# Editing a nanobody against riboflavin kinase

The target, riboflavin kinase from Dikarya: MTPTALEDAQKDSRPPAKLQTEEFRVGRPEVVGPEVPESPFPITLEGKVQRGFGRGGKDLGCPTANLPDESITPMSSVAKTGVYYGYAQVIQPDVPSGLRRADIKVLPMVMSMGWNPFYKNERLTAEIHIMHEFQSDFYGYEMKAIVLGYIRPELDYTSREALIDDIEFDKRVALNCLQRPAYQSYSKDPFFEKVELNGVL

The starting nanobody, numbered sequentially along its chain: QVQLQESGGGLVQPGGSLRLSCAASGSTSGIYGMGWYRQAPGKQRELVAAIPRSGSTNYADSVKGRFTISRDNAKNTVYLQMNSLKPEDTAVYYCTAFFLNGRLKYWGQGTQVTVSS

Here is the predicted structure of the unmutated complex.
Amino acid sequence: MTPTALEDAQKDSRPPAKLQTEEFRVGRPEVVGPEVPESPFPITLEGKVQRGFGRGGKDLGCPTANLPDESITPMSSVAKTGVYYGYAQVIQPDVPSGLRRADIKVLPMVMSMGWNPFYKNERLTAEIHIMHEFQSDFYGYEMKAIVLGYIRPELDYTSREALIDDIEFDKRVALNCLQRPAYQSYSKDPFFEKVELNGVL
Amino acid sequence: QVQLQESGGGLVQPGGSLRLSCAASGSTSGIYGMGWYRQAPGKQRELVAAIPRSGSTNYADSVKGRFTISRDNAKNTVYLQMNSLKPEDTAVYYCTAFFLNGRLKYWGQGTQVTVSS
């Protein structure tokens, strides 16, 4: 049994308890994981961005992108809920769009994977937050992502403030982790599309 | 904050029925779904049924055909009709309200359901 699977099992066997969330939140490290990505990472994902249930990312102060179920199949080798980090890129369509050149660069991201109770059998879903200020929605556009590591397990939050605080901490951890040299190189990985200068007439 | 108040638990004989109710109060405008989880002694907590504000219900395989979840949106109340109860349905049943695609969950205190002769 992997440490991830054991932690998920222990969490699932307990009643909802504020104590588990508070224990994890004390003394969280600002850098996690190895100096180089280790198997099964890197994991590449791509797909058309979907809108999630409700008001998702706007309530959290940042837009988020839901990936379709078929796009997250590569994550099956991890089979773990929680927060991941890596790089993502919104792909410029062949037609004119509201996207700026800065919007289609390869950018740091965090990804939340969790069980969705409204899908049959509580299927695993993924939600990507690109750490970038977009001026417009990008639902329906293609997105590429490289997942490079794991930050933390999924927690049962009962406080909006605690959830927001931890999301902000996750972003800081992701940026710190991506500054390691073996991780930085993935921002130029050939999986991503080059940003074209022809966005300048 | 959201507060959840469960009711309707109790002791019932095998083959009997119970109806659980859960009323949500407080800042309820952000709720996009409600549901029921249960936890039996020594077992993992499991989803029983979930109902979004609009859309289709979802049921655990172990309760399909016997349990029915429904809602009254005007009262912010969800119901679980439990029929043909079996001893293995004995558990604490927790009402849950879902926010932010399920990443924020508010839980009730739980109500005991005991199925025994």
């Amino acid at each position: 049994m992997t440490p991830t699977a054991l932690e998920d099992a222990q969490k699932d066997s307990r009643p909802p308890a504020k104590l588990q969330t508070e224990e994890f939140r004390v003394g969280r490290p600002e850098v996690v994981g190895p100096e180089v990505p280790e198997s099964p990472f890197p994991i590449t994902l791509e797909g058309k961005v979907q809108r999630g249930f409700g008001r998702g990312g706007k309530d959290l102060g940042c837009p988020t992108a839901n990936l379709p179920d078929e796009s997250i199949t590569p994550m099956s080798s991890v089979a773990k809920t929680g927060v991941y980090y890596g790089y993502a890129q919104v792909i410029q369509p062949d037609v004119p769009s509201g996207l700026r050149r800065a919007d289609i660069k390869v950018l740091p991201m965090v990804m939340s994977m969790g069980w969705n109770p409204f899908y049959k059998n509580e299927r695993l879903t993924a939600e990507i937050h690109i750490m970038h200020e977009f001026q417009s929605d990008f639902y329906g556009y293609e997105m590429k992502a490289i997942v490079l590591g794991y930050i933390r397990p999924e927690l049962d939050y009962t406080s909006r403030e605690a959830l927001i605080d931890d999301i902000e901490f996750d972003k800081r951890v992701a940026l710190n982790c991506l500054q390691r040299p073996a991780y930085q190189s993935y921002s130029k990985d050939p999986f991503f599309e080059k940003v074209e200068l022809n966005g300048v007439l | 904050q959201v507060q959840l108040q469960e009711s309707g638990g109790g002791l019932v004989q095998p083959g009997g029925s119970l109806r659980l109710s859960c009323a949500a109060s407080g800042s309820t405008s952000g709720i996009y779904g409600m549901g029921w989880y249960r936890q039996a002694p020594g077992k993992q907590r499991e989803l029983v049924a979930a109902i979004p504000r609009s859309g289709s219900t979802n049921y655990a395989d172990s309760v399909k055909g016997r349990f029915t979840i429904s809602r009254d949106n005007a009262k912010n109340t969800v119901y679980l009709q439990m029929n043909s109860l079996k001893p293995e349905d004995t558990a604490v049943y927790y009402c849950t309200a879902f926010f932010l695609n399920g990443r924020l969950k508010y839980w009730g205190q739980g109500t005991q359901v005991t199925v025994s002769s």

All structures here, and every gain or loss in binding, are computed rather than measured.

## 1. P52A and R103D

P52A replaces a proline in the nanobody's CDR2, and R103D reverses a charge in CDR3. The starting design, our first template, cannot be placed reliably on the target, so neither old residue has contacts to assign. Following these edits, the target is predicted to be bound worse than by the template. The variant has no dependable placement either, which leaves the loss unexplained, and both edits are dropped.

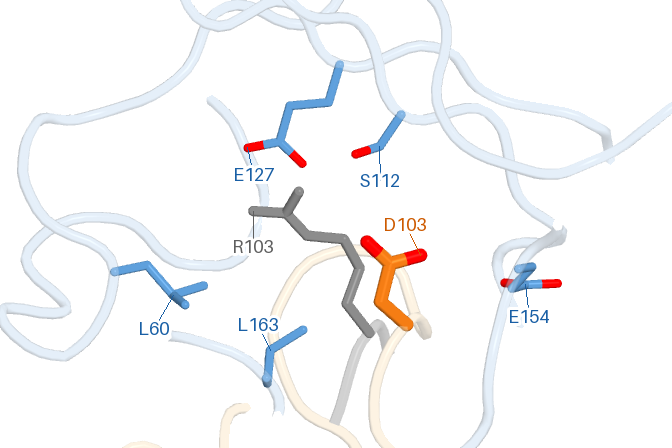
R103D, with the old side chain in gray, the new one in orange, and target residues including Ser112, Glu127 and Glu154 in blue. These views use one predicted model apiece and draw its polar contacts as dashes; a bond that most other predictions lack is treated as absent in the text.

## 2. G102I and R103F

G102I and R103F put hydrophobic side chains at neighboring CDR3 positions, again with no earlier contacts to go on. Predicted binding improves, and this variant becomes the template.

The nanobody now adopts a defined pose. Its Ile102 rests on target Asn116, while its Phe103 lies across a strand surface formed by target Ser112, Met113, Gly114, Thr125 and Glu127. Small residues leave room for a flat ring to approach the backbone, which probably suits phenylalanine. Replacing glycine may also stiffen the loop, so neither edit can take sole credit.

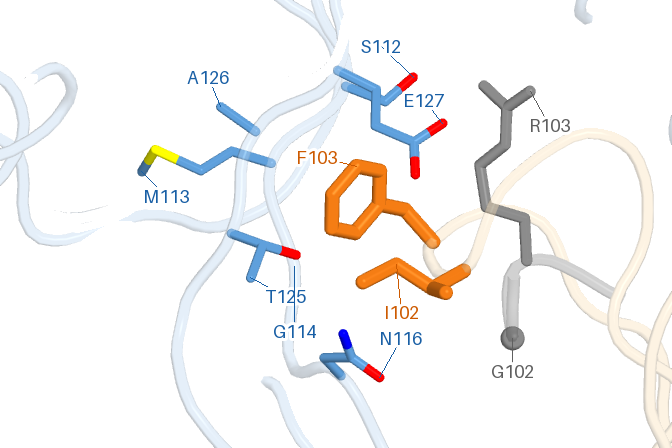
R103F and G102I with target Ser112, Met113, Gly114, Asn116, Thr125, Ala126 and Glu127.

## 3. I102T and Y106K

I102T puts a hydroxyl into the side chain touching target Asn116. Y106K replaces a CDR3 tyrosine that lies against target Tyr157, Thr158 and Arg160. This binder is expected to hold the target far less tightly, and the template stays. The defined pose is gone. Both edits give up nonpolar surface, and lysine could be repelled by target Arg160, but their effects cannot be separated.

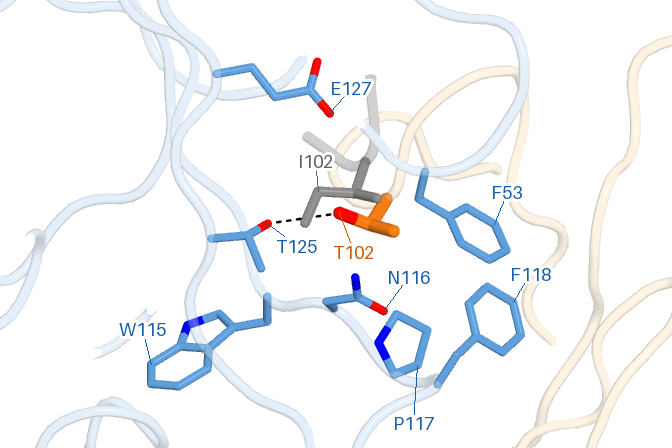
I102T amid target residues including Phe53, Asn116, Phe118 and Thr125.

## 4. F103R and K105L

F103R returns arginine to the position covering the target's strands, and K105L replaces a CDR3 lysine that forms a salt bridge with target Glu154. The prediction is that the target will be bound far worse, so neither edit is kept. No reliable pose emerges, as with the starting design, which also carries Arg103. I suspect the missing ring, although the lost salt bridge could contribute.

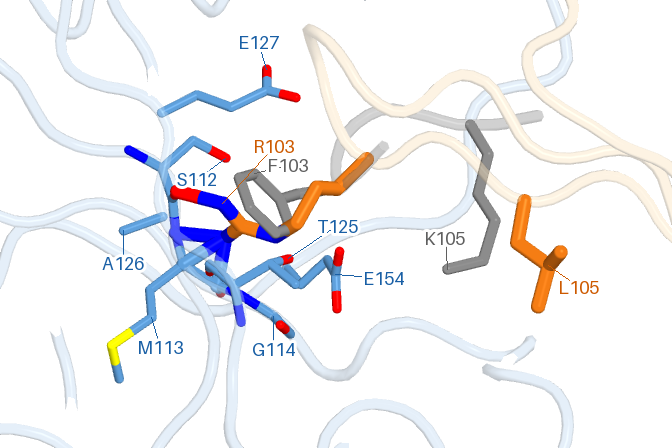
F103R and K105L with target residues including Ser112, Gly114, Glu127 and Glu154.

## 5. G33Y

G33Y adds a large ring at a CDR1 glycine that only grazes target Phe118. Modelled binding worsens sharply, and the glycine stays. The variant can no longer be positioned with confidence. A light contact need not mean there is space to fill: tyrosine may crowd the interface, or the loop may need a backbone conformation that favors glycine.

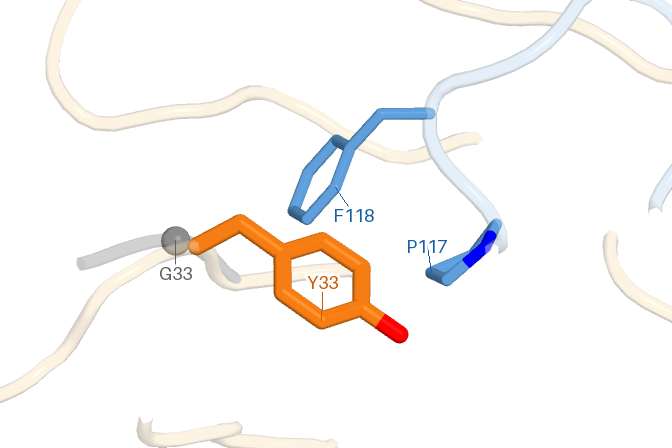
G33Y laid onto the template's pose, beside target Pro117 and Phe118.

## 6. F99E and Y106D

F99E and Y106D turn two CDR3 aromatics into acids. The binder's Phe99 sits against target Leu60, Arg160, Leu163 and Ile164, and its Tyr106 also touches Arg160, along with Tyr157 and Thr158. The nanobody is predicted to bind less tightly, and the edits are discarded. Its placement becomes uncertain. Any attraction to target Arg160 presumably fails to repay the lost ring contacts and the cost of putting charge against a largely hydrophobic helix face.

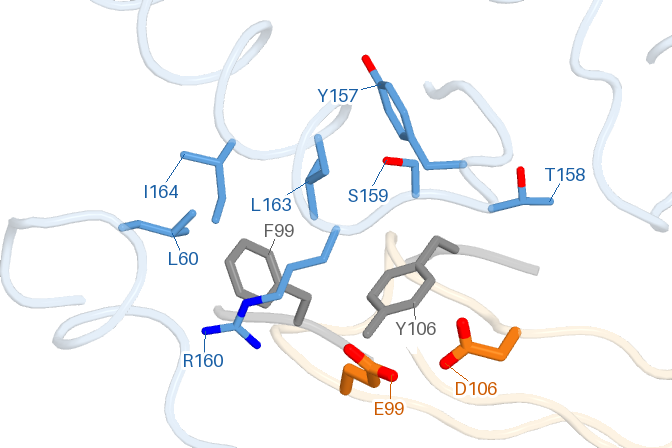
F99E and Y106D with target residues including Leu60, Tyr157, Arg160, Leu163 and Ile164.

## 7. I102H and Y106N

I102H puts an imidazole where isoleucine meets target Asn116, and Y106N puts a short amide where tyrosine meets target Tyr157, Thr158 and Arg160. The target is expected to be bound worse than by the template, which is retained. There is no trustworthy pose to inspect. Both replacements can form hydrogen bonds, but that apparently does not make up for the shape and nonpolar surface removed.

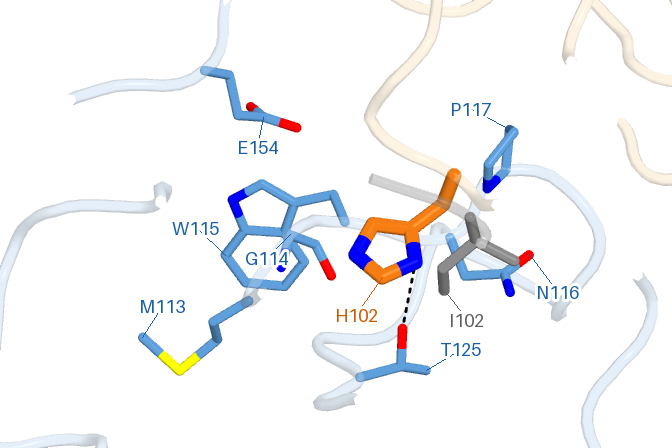
I102H with target residues including Gly114, Trp115, Asn116 and Pro117.

## 8. Y106E

Y106E changes only the tyrosine lying against target Tyr157, Thr158 and Arg160. Computed binding worsens, so the tyrosine remains. The pose is again unresolved, and this time the loss belongs to position 106 alone. Glutamate might have paired with target Arg160, yet the site seems to prefer a broad ring. That reading also fits the variants carrying lysine, aspartate and asparagine here.

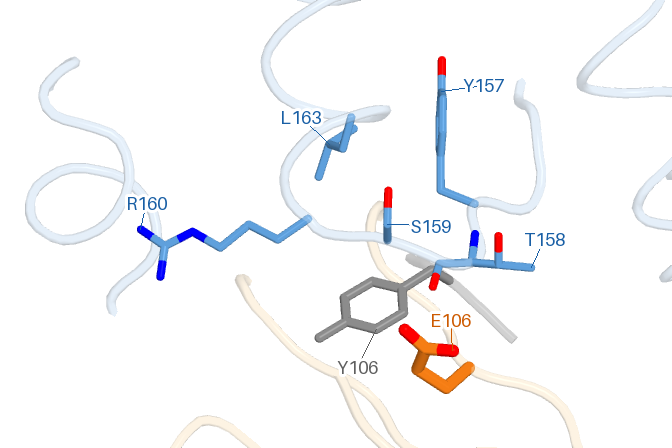
Y106E with target Tyr157, Thr158, Ser159, Arg160 and Leu163.

## 9. L100R

L100R replaces a CDR3 leucine that touches target Leu60. Following this edit, the binder is predicted to grip the target more tightly, and it becomes the template.

The new Arg100 lies against target Asp59 and forms a salt bridge with it. The leucine contact goes, as does the one between binder Phe99 and target Leu163. The charge pair probably outweighs those losses, with arginine's length letting it reach a partner that leucine cannot use.

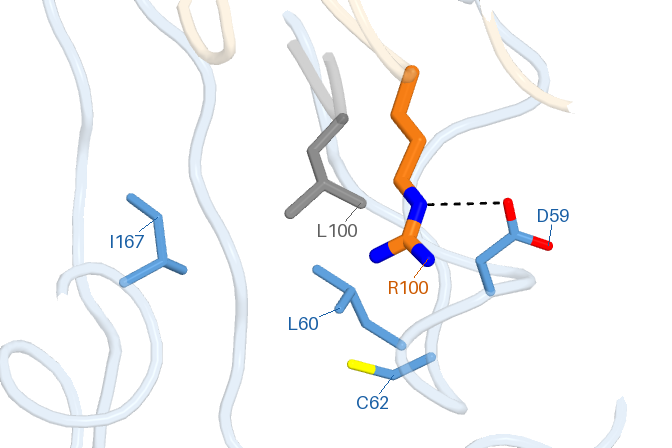
L100R with target Asp59, Leu60, Cys62 and Ile167.

## 10. Y32F and F98Y

Y32F removes a hydroxyl from a CDR1 ring resting on target Phe53 and Gly54. F98Y adds one to a CDR3 ring resting on target Pro117 and Phe118. The target is predicted to be bound better, and both edits pass into the template.

The binder's Phe32 keeps the old contacts and also reaches target Phe118, while its Tyr98 has the same partners as before. A snugger aromatic cluster is a plausible reason, though either edit could be responsible.

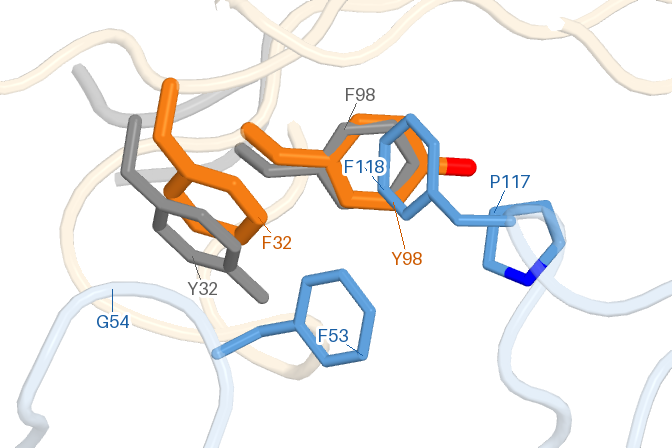
Y32F and F98Y with target Phe53, Gly54, Pro117 and Phe118.

## 11. I102N and F103A

I102N makes polar a side chain that now touches target Phe53, Asn116, Phe118 and Thr125. F103A removes the ring spanning target Ser112 to Gly114 and Thr125 to Glu127. Predicted binding worsens, and the template is unchanged.

Of those partners, binder Asn102 retains only Asn116, and binder Ala103 only Ser112. The nanobody shifts, gaining a hydrogen bond from its Tyr37 to target Glu122 and a salt bridge from its Lys105 to target Glu154. These polar contacts appear to be poor compensation for the lost packing.

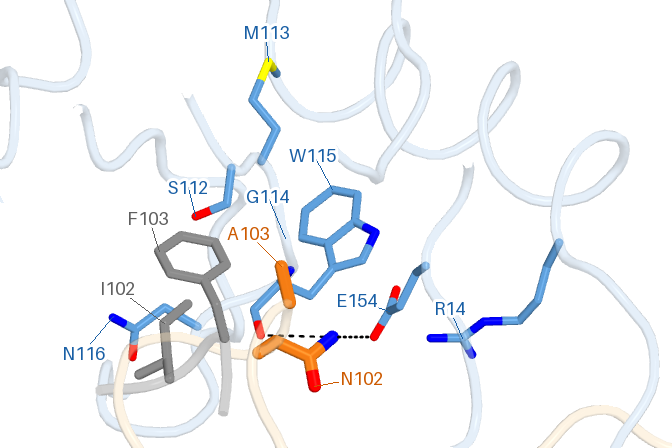
I102N and F103A with target residues including Ser112, Gly114, Asn116 and Glu154.

## 12. F32Y and N58F

F32Y restores the hydroxyl on the ring touching target Phe53, Gly54 and Phe118. N58F replaces a CDR2 asparagine that contacts target Phe118 and hydrogen-bonds to the backbone of target Pro117 and Tyr119. This nanobody is expected to bind much less tightly, and neither edit is carried forward.

It has no convincing placement. Since earlier templates hold a pose with Tyr32, N58F is the likelier cause, though it is not tested alone. A phenyl ring cannot reproduce the amide's hydrogen bonds.

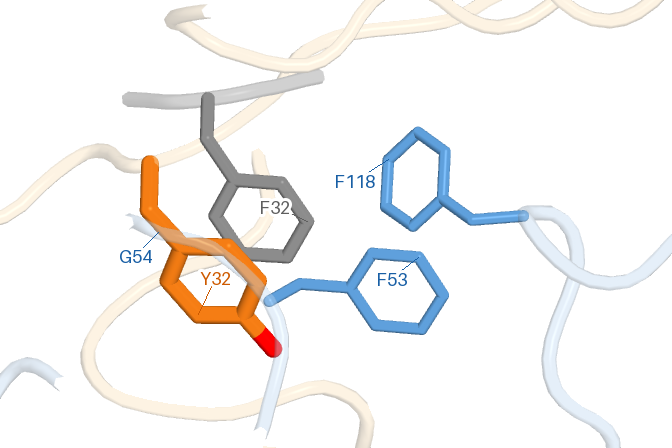
F32Y with target Phe53, Gly54 and Phe118.

## 13. Y98G and Y106S

Y98G deletes the side chain lying on target Pro117 and Phe118, and Y106S shortens the one that, in this template, leans on target Arg160. By the computation, the target will be bound far worse, so both tyrosines stay. The complex loses its defined arrangement, plausibly because ring contacts disappear from two separate patches at once. Serine keeps a hydroxyl but offers little of tyrosine's reach or surface.

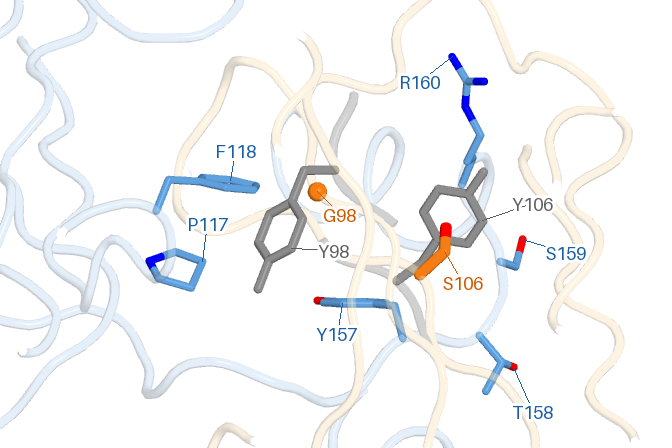
Y98G and Y106S laid onto the template's pose, with target residues including Pro117, Phe118, Tyr157 and Arg160.

## 14. R100I and F103L

R100I removes the arginine paired with target Asp59, and F103L swaps the ring on the target's strands for a branched chain. Modelled binding worsens, and the template stands.

The binder's Ile100 touches target Gly56 and Leu60. Its Leu103 still covers target Ser112 to Gly114 but misses Thr125 to Glu127. A salt bridge gained between binder Lys105 and target Glu154 does not rescue the variant. Hydrophobicity alone seems insufficient, whether the loss comes from the missing charge, the reduced coverage or both.

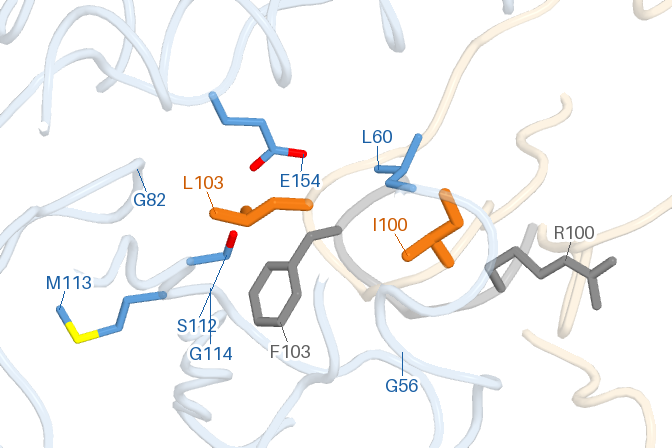
F103L and R100I with target residues including Gly56, Leu60, Ser112, Met113 and Gly114.

## 15. M34W and S56N

M34W enlarges a CDR1 residue that just brushes target Phe118, and S56N changes a CDR2 serine with no persistent target contact. The binder is predicted to hold the target more tightly, and both edits are kept. Its Trp34 and Asn56 each make only glancing contact with target Phe118, so the contacts do not explain the gain. An effect on loop shape is possible, but that is conjecture.

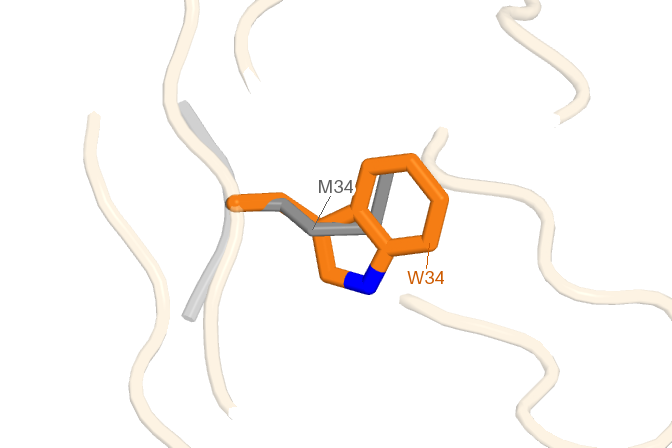
M34W, with no target residue near enough to be drawn.

## The resulting design

Variant 15 is the best overall, with predicted binding far better than that of the starting nanobody and a confidently modelled interface. It carries Y32F, M34W, S56N, F98Y, L100R, G102I and R103F.

Its sequence: QVQLQESGGGLVQPGGSLRLSCAASGSTSGIFGWGWYRQAPGKQRELVAAIPRSGNTNYADSVKGRFTISRDNAKNTVYLQMNSLKPEDTAVYYCTAYFRNIFLKYWGQGTQVTVSS

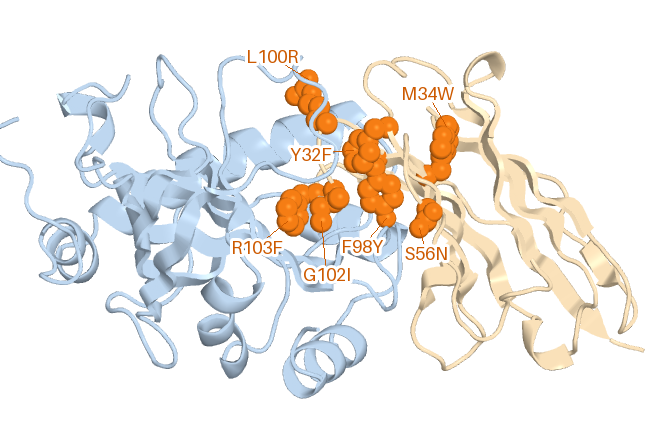
The whole final complex, with the target in pale blue, the binder in pale orange, and side chains that differ from the start as orange spheres.

## What this target wants from a binder

The predictions favor a CDR3 rich in aromatic and hydrophobic side chains. Phenylalanine at binder position 103 spans the target's strands, with isoleucine at 102 reaching target Phe53, Asn116 and Phe118. The binder's Phe99 and Leu104 cover the target helix around Leu163, and its Tyr106 lays a ring against target Arg160. At position 100 the preference is for arginine, which pairs with target Asp59 when introduced, although that bridge is not among the final model's contacts.

Around target Pro117 and Phe118, the favored arrangement has rings at binder positions 32 and 98, glycine at 33, and an asparagine at 58 that hydrogen-bonds to the target backbone. The binder's Trp34 and Asn56 are favored as a pair, for unclear reasons. Its framework adds modelled salt bridges, from Arg45 to target Asp156 and from Asp61 to target Lys120, which no edit tests.

The predictions argue against bulk at binder position 33, and against shrinking the CDR3 rings or trading them for polar groups, even when an opposite charge lies nearby. Because most edits come in pairs, the evidence is most direct at positions 33, 100 and 106, each of which is changed alone.